A nanobody against a BolA family transcriptional regulator

The starting design is a 123-residue nanobody that sits on a BolA family transcriptional regulator from Rhodobacterales, with CDR2 against a helical face and CDR3 along the neighbouring strand. All structures and binding effects here are computed, not observed.

Target: MQVRLIIQNKLEKVFKPHTLNVIDESYKHVGHIGYRPEGETHFRVEMKSTAFKGLNRLEMQRQVFKVLKNEMNNQIHALSLHLSE

Starting nanobody: QVQLQESGGGLVQAGGSLRVSCAASGRSSSTYNIAWFRQAPGKEREFLAAMIVDVFTRYGDSVRGRFTISRDYAKNSVDLQLDGLRPEDTAVYYCAAGDGGHYSIYAEEYKYWGQGTQVTVSS

Structure prediction before any mutation:
Amino acid sequence: MQVRLIIQNKLEKVFKPHTLNVIDESYKHVGHIGYRPEGETHFRVEMKSTAFKGLNRLEMQRQVFKVLKNEMNNQIHALSLHLSE
Amino acid sequence: QVQLQESGGGLVQAGGSLRVSCAASGRSSSTYNIAWFRQAPGKEREFLAAMIVDVFTRYGDSVRGRFTISRDYAKNSVDLQLDGLRPEDTAVYYCAAGDGGHYSIYAEEYKYWGQGTQVTVSS
């Protein structure tokens, strides 16, 4: 299963967002040591969810990093988060 | 804005241990992802470890099992325990900070850097 889809499925399950975009941005990093031509190492997550109600930005980020822990240890080399309720 | 200061480097014999510290000032270091890199002469900076906010750690393949990253709340620092040191670990050790919304294993993606601390391992 593609890493992008794994991320998307995990975030959908936990946060049930009304807006979710998981974007593979690996093409912006061609030339890095360790670059993989198949991509799926750099992601941008844009997510809006009422699960974030009452949370500040750090608390939202904390929850997302916890959900994606396994992927952060393996396939994800860089991750950018854009989160709101 | 965060300012970073490394400390704890020095000279150690092979097989020995050192603890290097990354002290943050300005904003609390808990609001930033802190990563450790090292750079040997003539080489590019190598990713060693990251403390992602306060919930997750990641290690580079070359140091997994030997180095341990941890947070010291009393000193407001992120420390890297270097165990089983070898001459090839000789390098300047740097800490770097990103905001809590961005994480990377690539040095060029970090904005804030310390000045580095020299670790020299003799045979």

Numbering is sequential along each chain, not by an antibody scheme. In CDR2, I52 and V53 cover target F65, D54 forms a salt bridge with target R62, and R58 hydrogen-bonds to the target backbone at M72, N74 and I76. In CDR3, G101, Y103 and I105 pair backbone to backbone with target L81, L79 and H77, while Y106 lies among the target's histidines. Every substitution is in the nanobody and is made on the running best.

1. The predicted consequence of G101L/Y106R is greatly weakened binding. L101 keeps its backbone bond and adds packing against target Q61 and L81. R106 leaves target H77 and hydrogen-bonds to H29, H32 and the I33 backbone. A positive charge may suit these histidines poorly, but either substitution could be responsible.

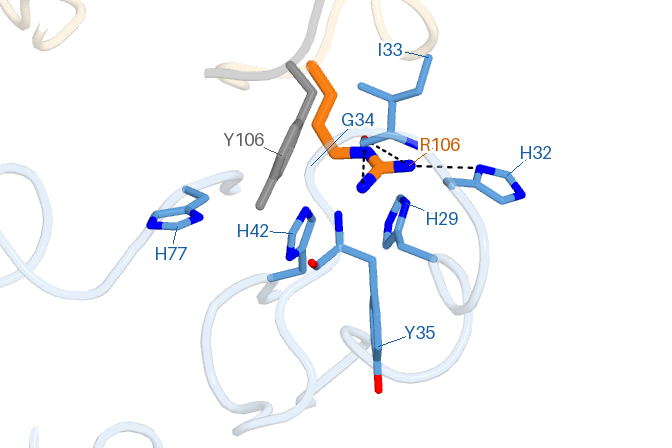
Y106R, old side chain gray and new orange, with target H29, H32, H42 and H77 in blue. Dashes in these pictures mark polar contacts in a single prediction; the text follows the consensus of the predictions, so the two can differ.

2. Under I105A/E108D, the interface is expected to become neither stronger nor weaker. A105 gives up packing against target H77 but retains the backbone bond, and the shorter D108 still hydrogen-bonds to target H32. Those surviving bonds may be what matters here.

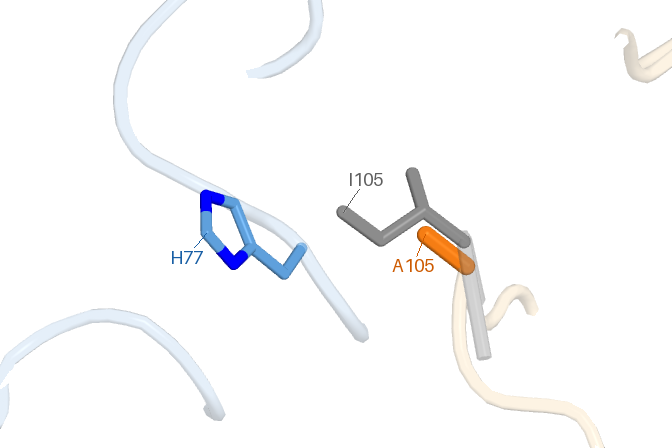
I105A beside target H77.

3. The F56V/T57E mutant is predicted to bind more tightly than the running best, and both substitutions are carried forward. F56 lay against target K69, M72 and N73, whereas V56 meets F65 and K69, and the nanobody's V55 now reaches F65 too. Position 57 only grazes target N73 either way. Better hydrophobic cover of F65 is a plausible explanation, though neither substitution is tested alone.

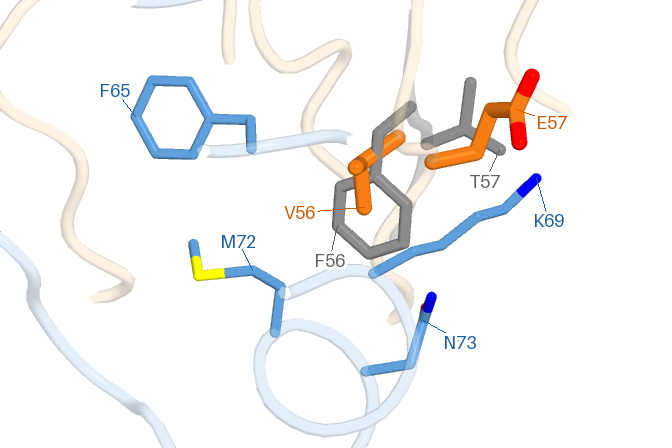
F56V/T57E with target F65, K69, M72 and N73.

4. The model suggests that Y103D/Y106F leaves affinity far lower than before. No reliable bound arrangement emerges, so the new contacts are unknown. Aspartate would put a charge where Y103 met hydrophobic target F65 and M72, and F106 lacks a hydroxyl to bond with target H77. I suspect the charge, but the pair cannot settle it.

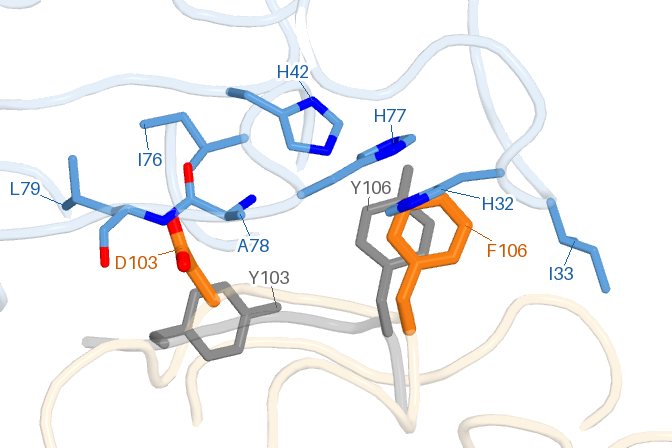
Y103D/Y106F laid onto the earlier pose, with target H32, H42, H77 and L79.

5. In summary, G100M is computed to be a neutral change. Glycine only brushed target Q61 and F65, while methionine reaches target R57. The added contact brings no evident benefit, so glycine stays.

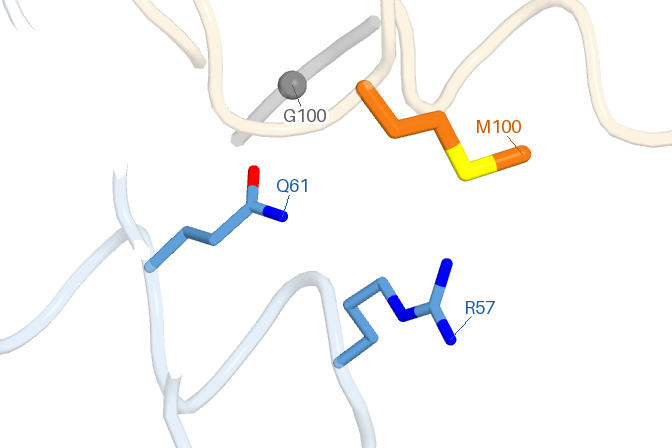
G100M with target R57 and Q61.

6. The modelled consequence of Y103F is strengthened binding, and it joins the running best. The ring stays on target M72 and trades F65 for H77, with the backbone bond to L79 intact. Elsewhere, nanobody D99 gains a salt bridge to target R57, and G101 loses a hydrogen bond to target Q61. Shedding the hydroxyl may suit this largely nonpolar spot, since burying a polar group without a partner costs energy.

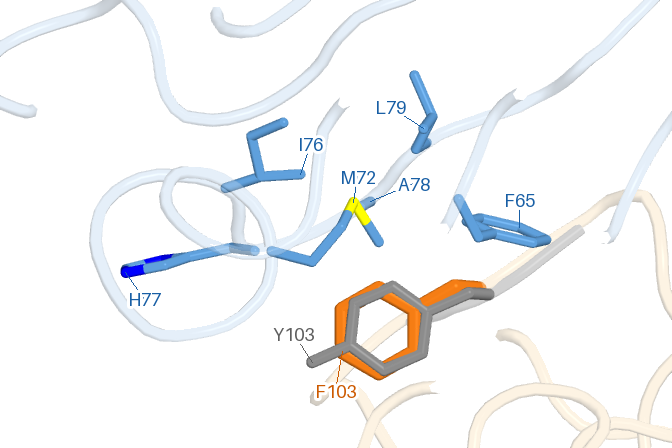
Y103F with target F65, M72, H77 and L79.

7. Under V56I, the predicted interface stays about as strong. Isoleucine adds target M72 to the F65 and K69 contacts, but nanobody I52 loses M72 and H102 loses its hydrogen bond to target S80. The gains and losses may cancel, and valine stays.

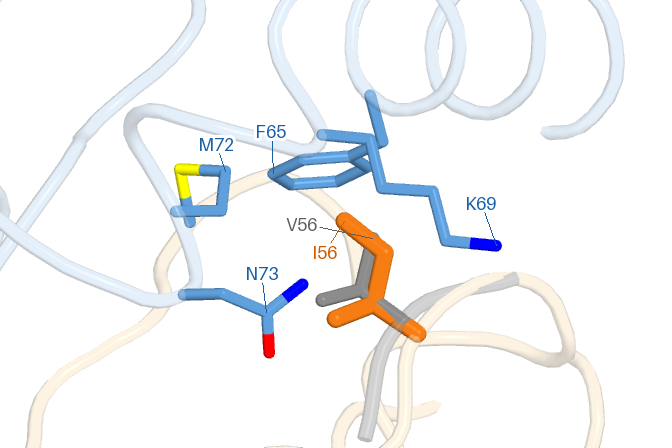
V56I with target F65, K69, M72 and N73.

8. Taken alone, I105V is expected to bind about as tightly as the running best and is not kept. Valine preserves both the packing and the backbone bond with target H77, so isoleucine's extra carbon seems dispensable.

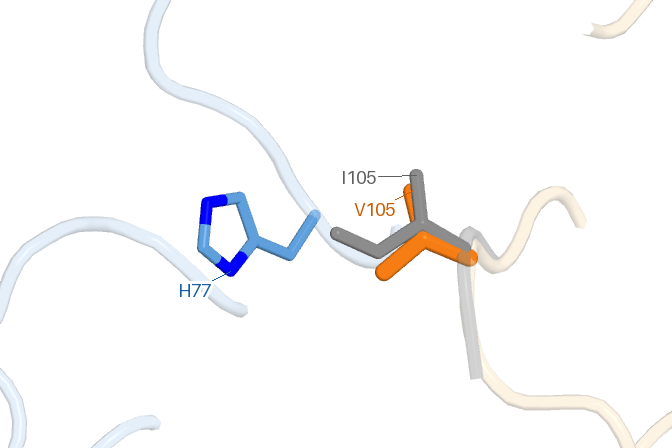
I105V beside target H77.

9. The model suggests that R58F/S104F lowers affinity. F58 rests against target M72 and N73 but cannot replace arginine's hydrogen bonds to the backbone there. Among other shifts, the salt bridge from D54 to target R62 disappears. F104 touches target A78 as serine did, so the lost polar contacts are the likelier cause, though unproven.

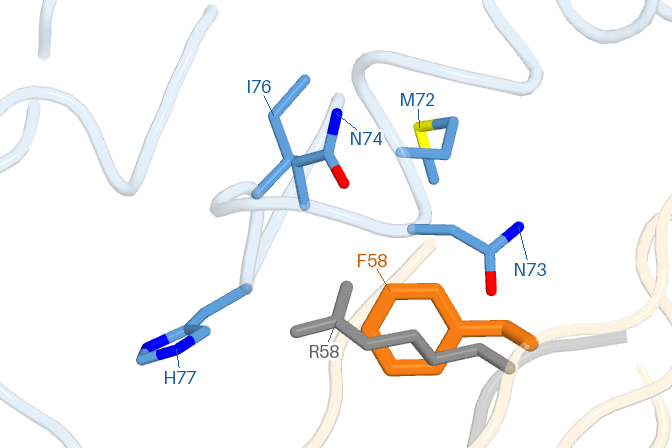
R58F with target M72, N73, N74 and I76.

10. The prediction for F103L/S104Y is a large setback. The mutant cannot be placed on the target with confidence. F103 lay against target M72 and H77, and S104 against A78. Removing one ring and adding another next door may disturb the strand pairing, but there are no new contacts to check that against.

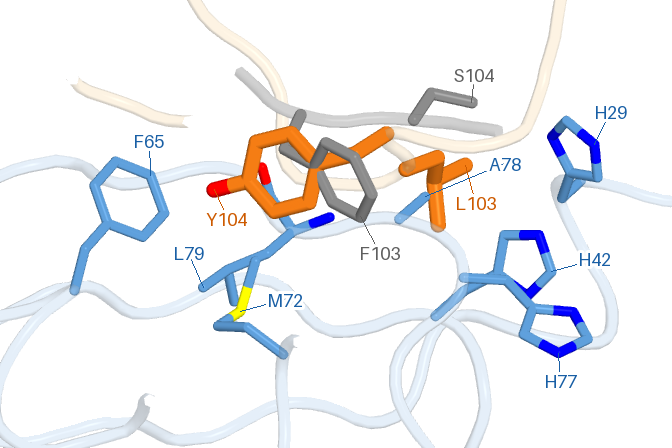
F103L/S104Y laid onto the earlier pose, with target F65, M72, H77 and A78.

11. The computed consequence of Y106W is preserved binding. Tryptophan keeps target H42 and exchanges the packing and hydrogen bond at H77 for contact with H29 and H32. The histidine cluster appears to accept either aromatic side chain, and tyrosine stays.

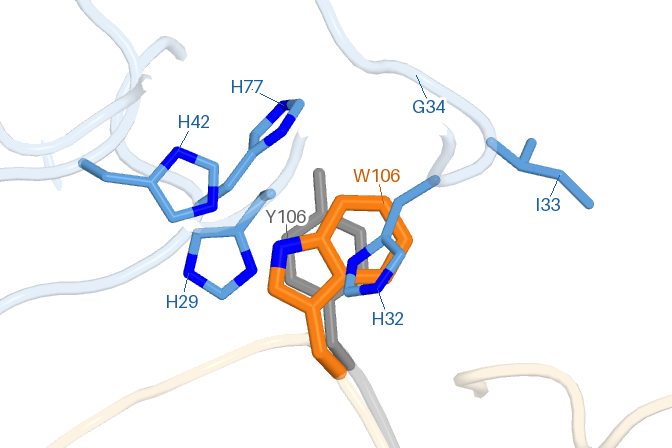
Y106W with target H29, H32, H42 and H77.

12. Under D54P/H102L, the interface is predicted to become much weaker. P54 still touches target R62 but forms no salt bridge, and L102 loses the hydrogen bond to target S80, scarcely reaching L79. Nanobody I52 and V55 also slip off target M72 and F65, respectively. Both loops lose a polar contact, so the cost cannot be assigned to one.

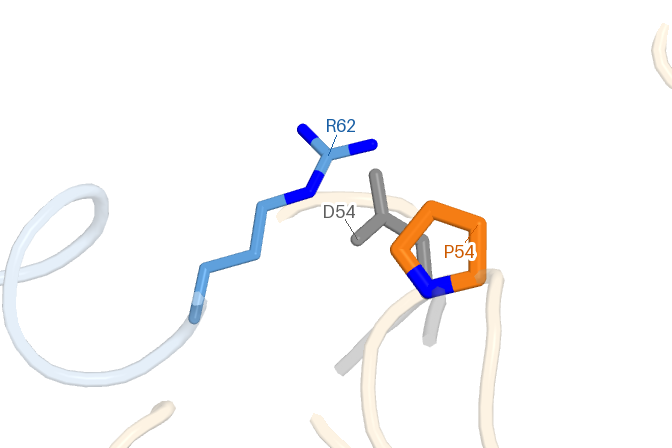
D54P beside target R62.

13. On its own, F103P is modelled to bind far less tightly than the running best. Proline touches target F65, M72 and L79 and retains a backbone bond to L79, although it leaves H77 and nanobody I52 loses target M72. These contacts hardly explain so large a drop. Proline lacks both aromatic bulk and an amide hydrogen, and probably fits a paired strand badly.

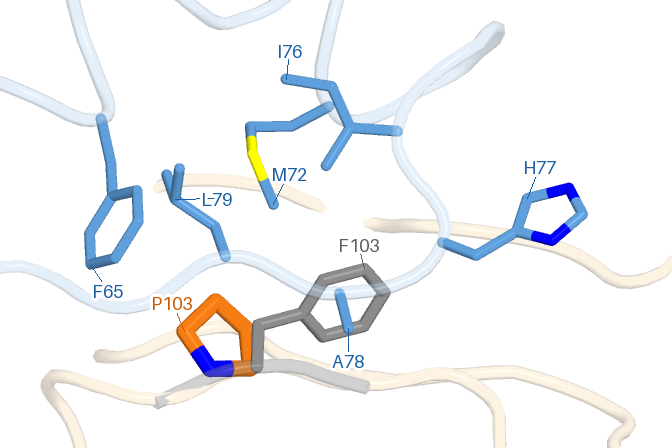
F103P with target F65, M72, H77 and L79.

14. The model suggests that G101S/I105V leaves affinity about where it was. S101 retains the backbone bond to target L81, and V105 again holds target H77. A small side chain seems tolerated at 101, but neither substitution is kept.

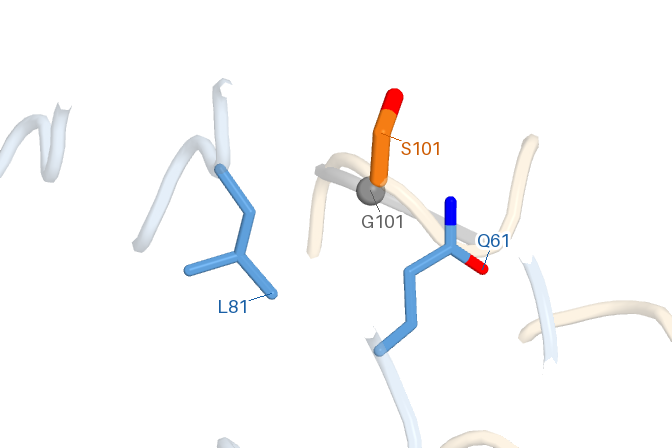
G101S with target Q61 and L81.

15. For I52D, the computed result is a major setback. Isoleucine spanned target F65 and M72, whereas aspartate touches only F65. Nanobody V53 and V56 both lose that ring, and V56 also loses target K69, with new contacts elsewhere failing to compensate. A carboxylate likely disrupts this hydrophobic cluster because it is costly to strip of water.

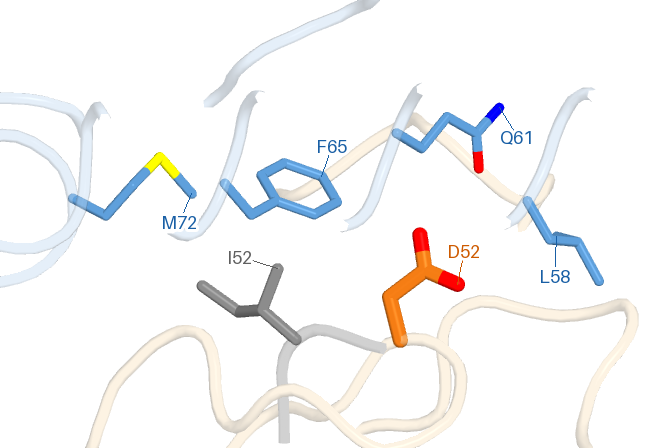
I52D with target L58, Q61, F65 and M72.

16. The expected consequence of G100P is essentially unchanged binding. Proline meets target L58, where glycine only skimmed Q61 and F65, while nanobody D99 loses its salt bridge to target R57. As with methionine, extra contact here earns nothing, and glycine stays.

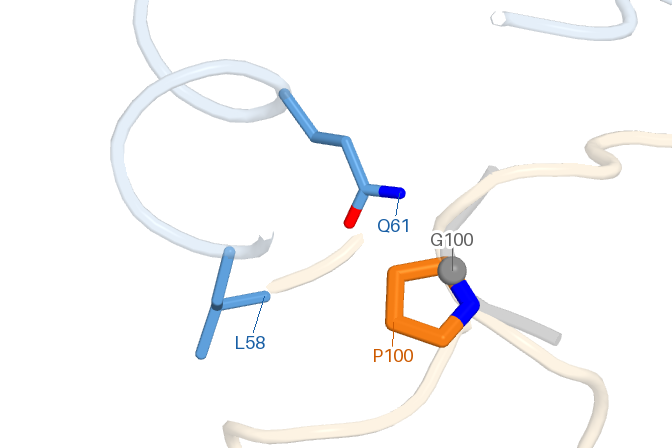
G100P with target L58 and Q61.

17. Under V53L, the interface is predicted to become stronger, and the substitution is kept. Leucine retains target L58 and F65 and extends to Q61 and R62, while nanobody S30 gains a backbone hydrogen bond with target R62. Fuller packing along the helix apparently outweighs V55 losing target F65 and D99 losing its salt bridge to target R57.

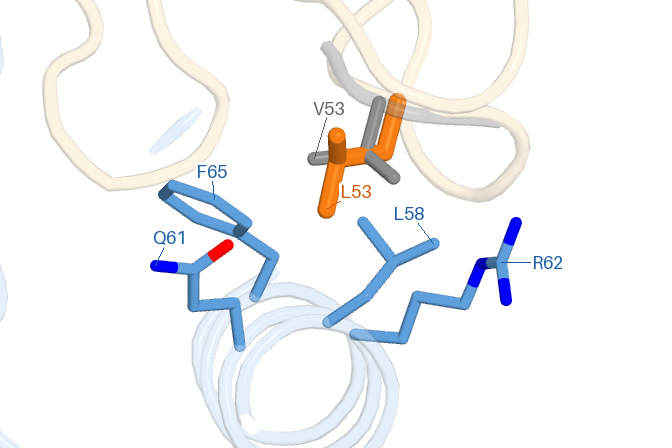
V53L with target L58, Q61, R62 and F65.

The best design overall is V53L/F56V/T57E/Y103F. It is predicted to bind far better than the start, with a confidently modelled interface.

Final nanobody: QVQLQESGGGLVQAGGSLRVSCAASGRSSSTYNIAWFRQAPGKEREFLAAMILDVVERYGDSVRGRFTISRDYAKNSVDLQLDGLRPEDTAVYYCAAGDGGHFSIYAEEYKYWGQGTQVTVSS

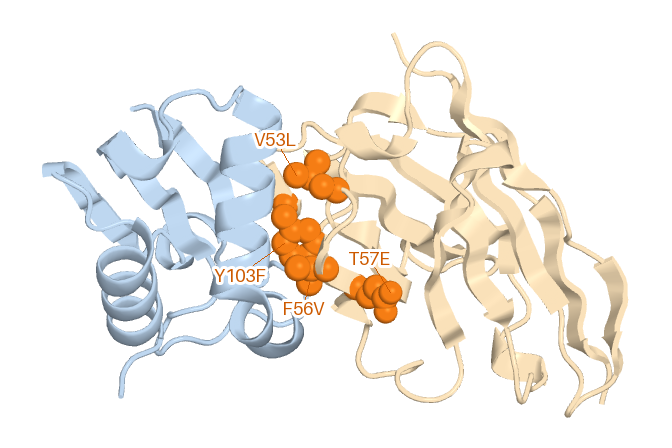
The final complex, target pale blue and nanobody pale orange, with side chains that differ from the start as orange spheres.

The predictions favor a binder that surrounds target F65 and M72 with nonpolar side chains: isoleucine at 52, leucine at 53, valine or isoleucine at 56, and phenylalanine at 103. CDR3 should keep its backbone pairing with the target strand through positions 101, 103 and 105.

Around that core, the favored designs retain D54 against target R62, R58 against the target backbone, and H102 against target S80, although each is replaced only in a double mutant. Tyrosine or tryptophan at 106 suits the target's histidines. Positions 100 and 105 tolerate the changes tried without gaining from them.

The clearest things to avoid are aspartate at 52 and proline at 103. On the less direct evidence of double mutants, the predictions also discourage other nonaromatic residues at 103, bulky ones at 101 or 104, and arginine at 106.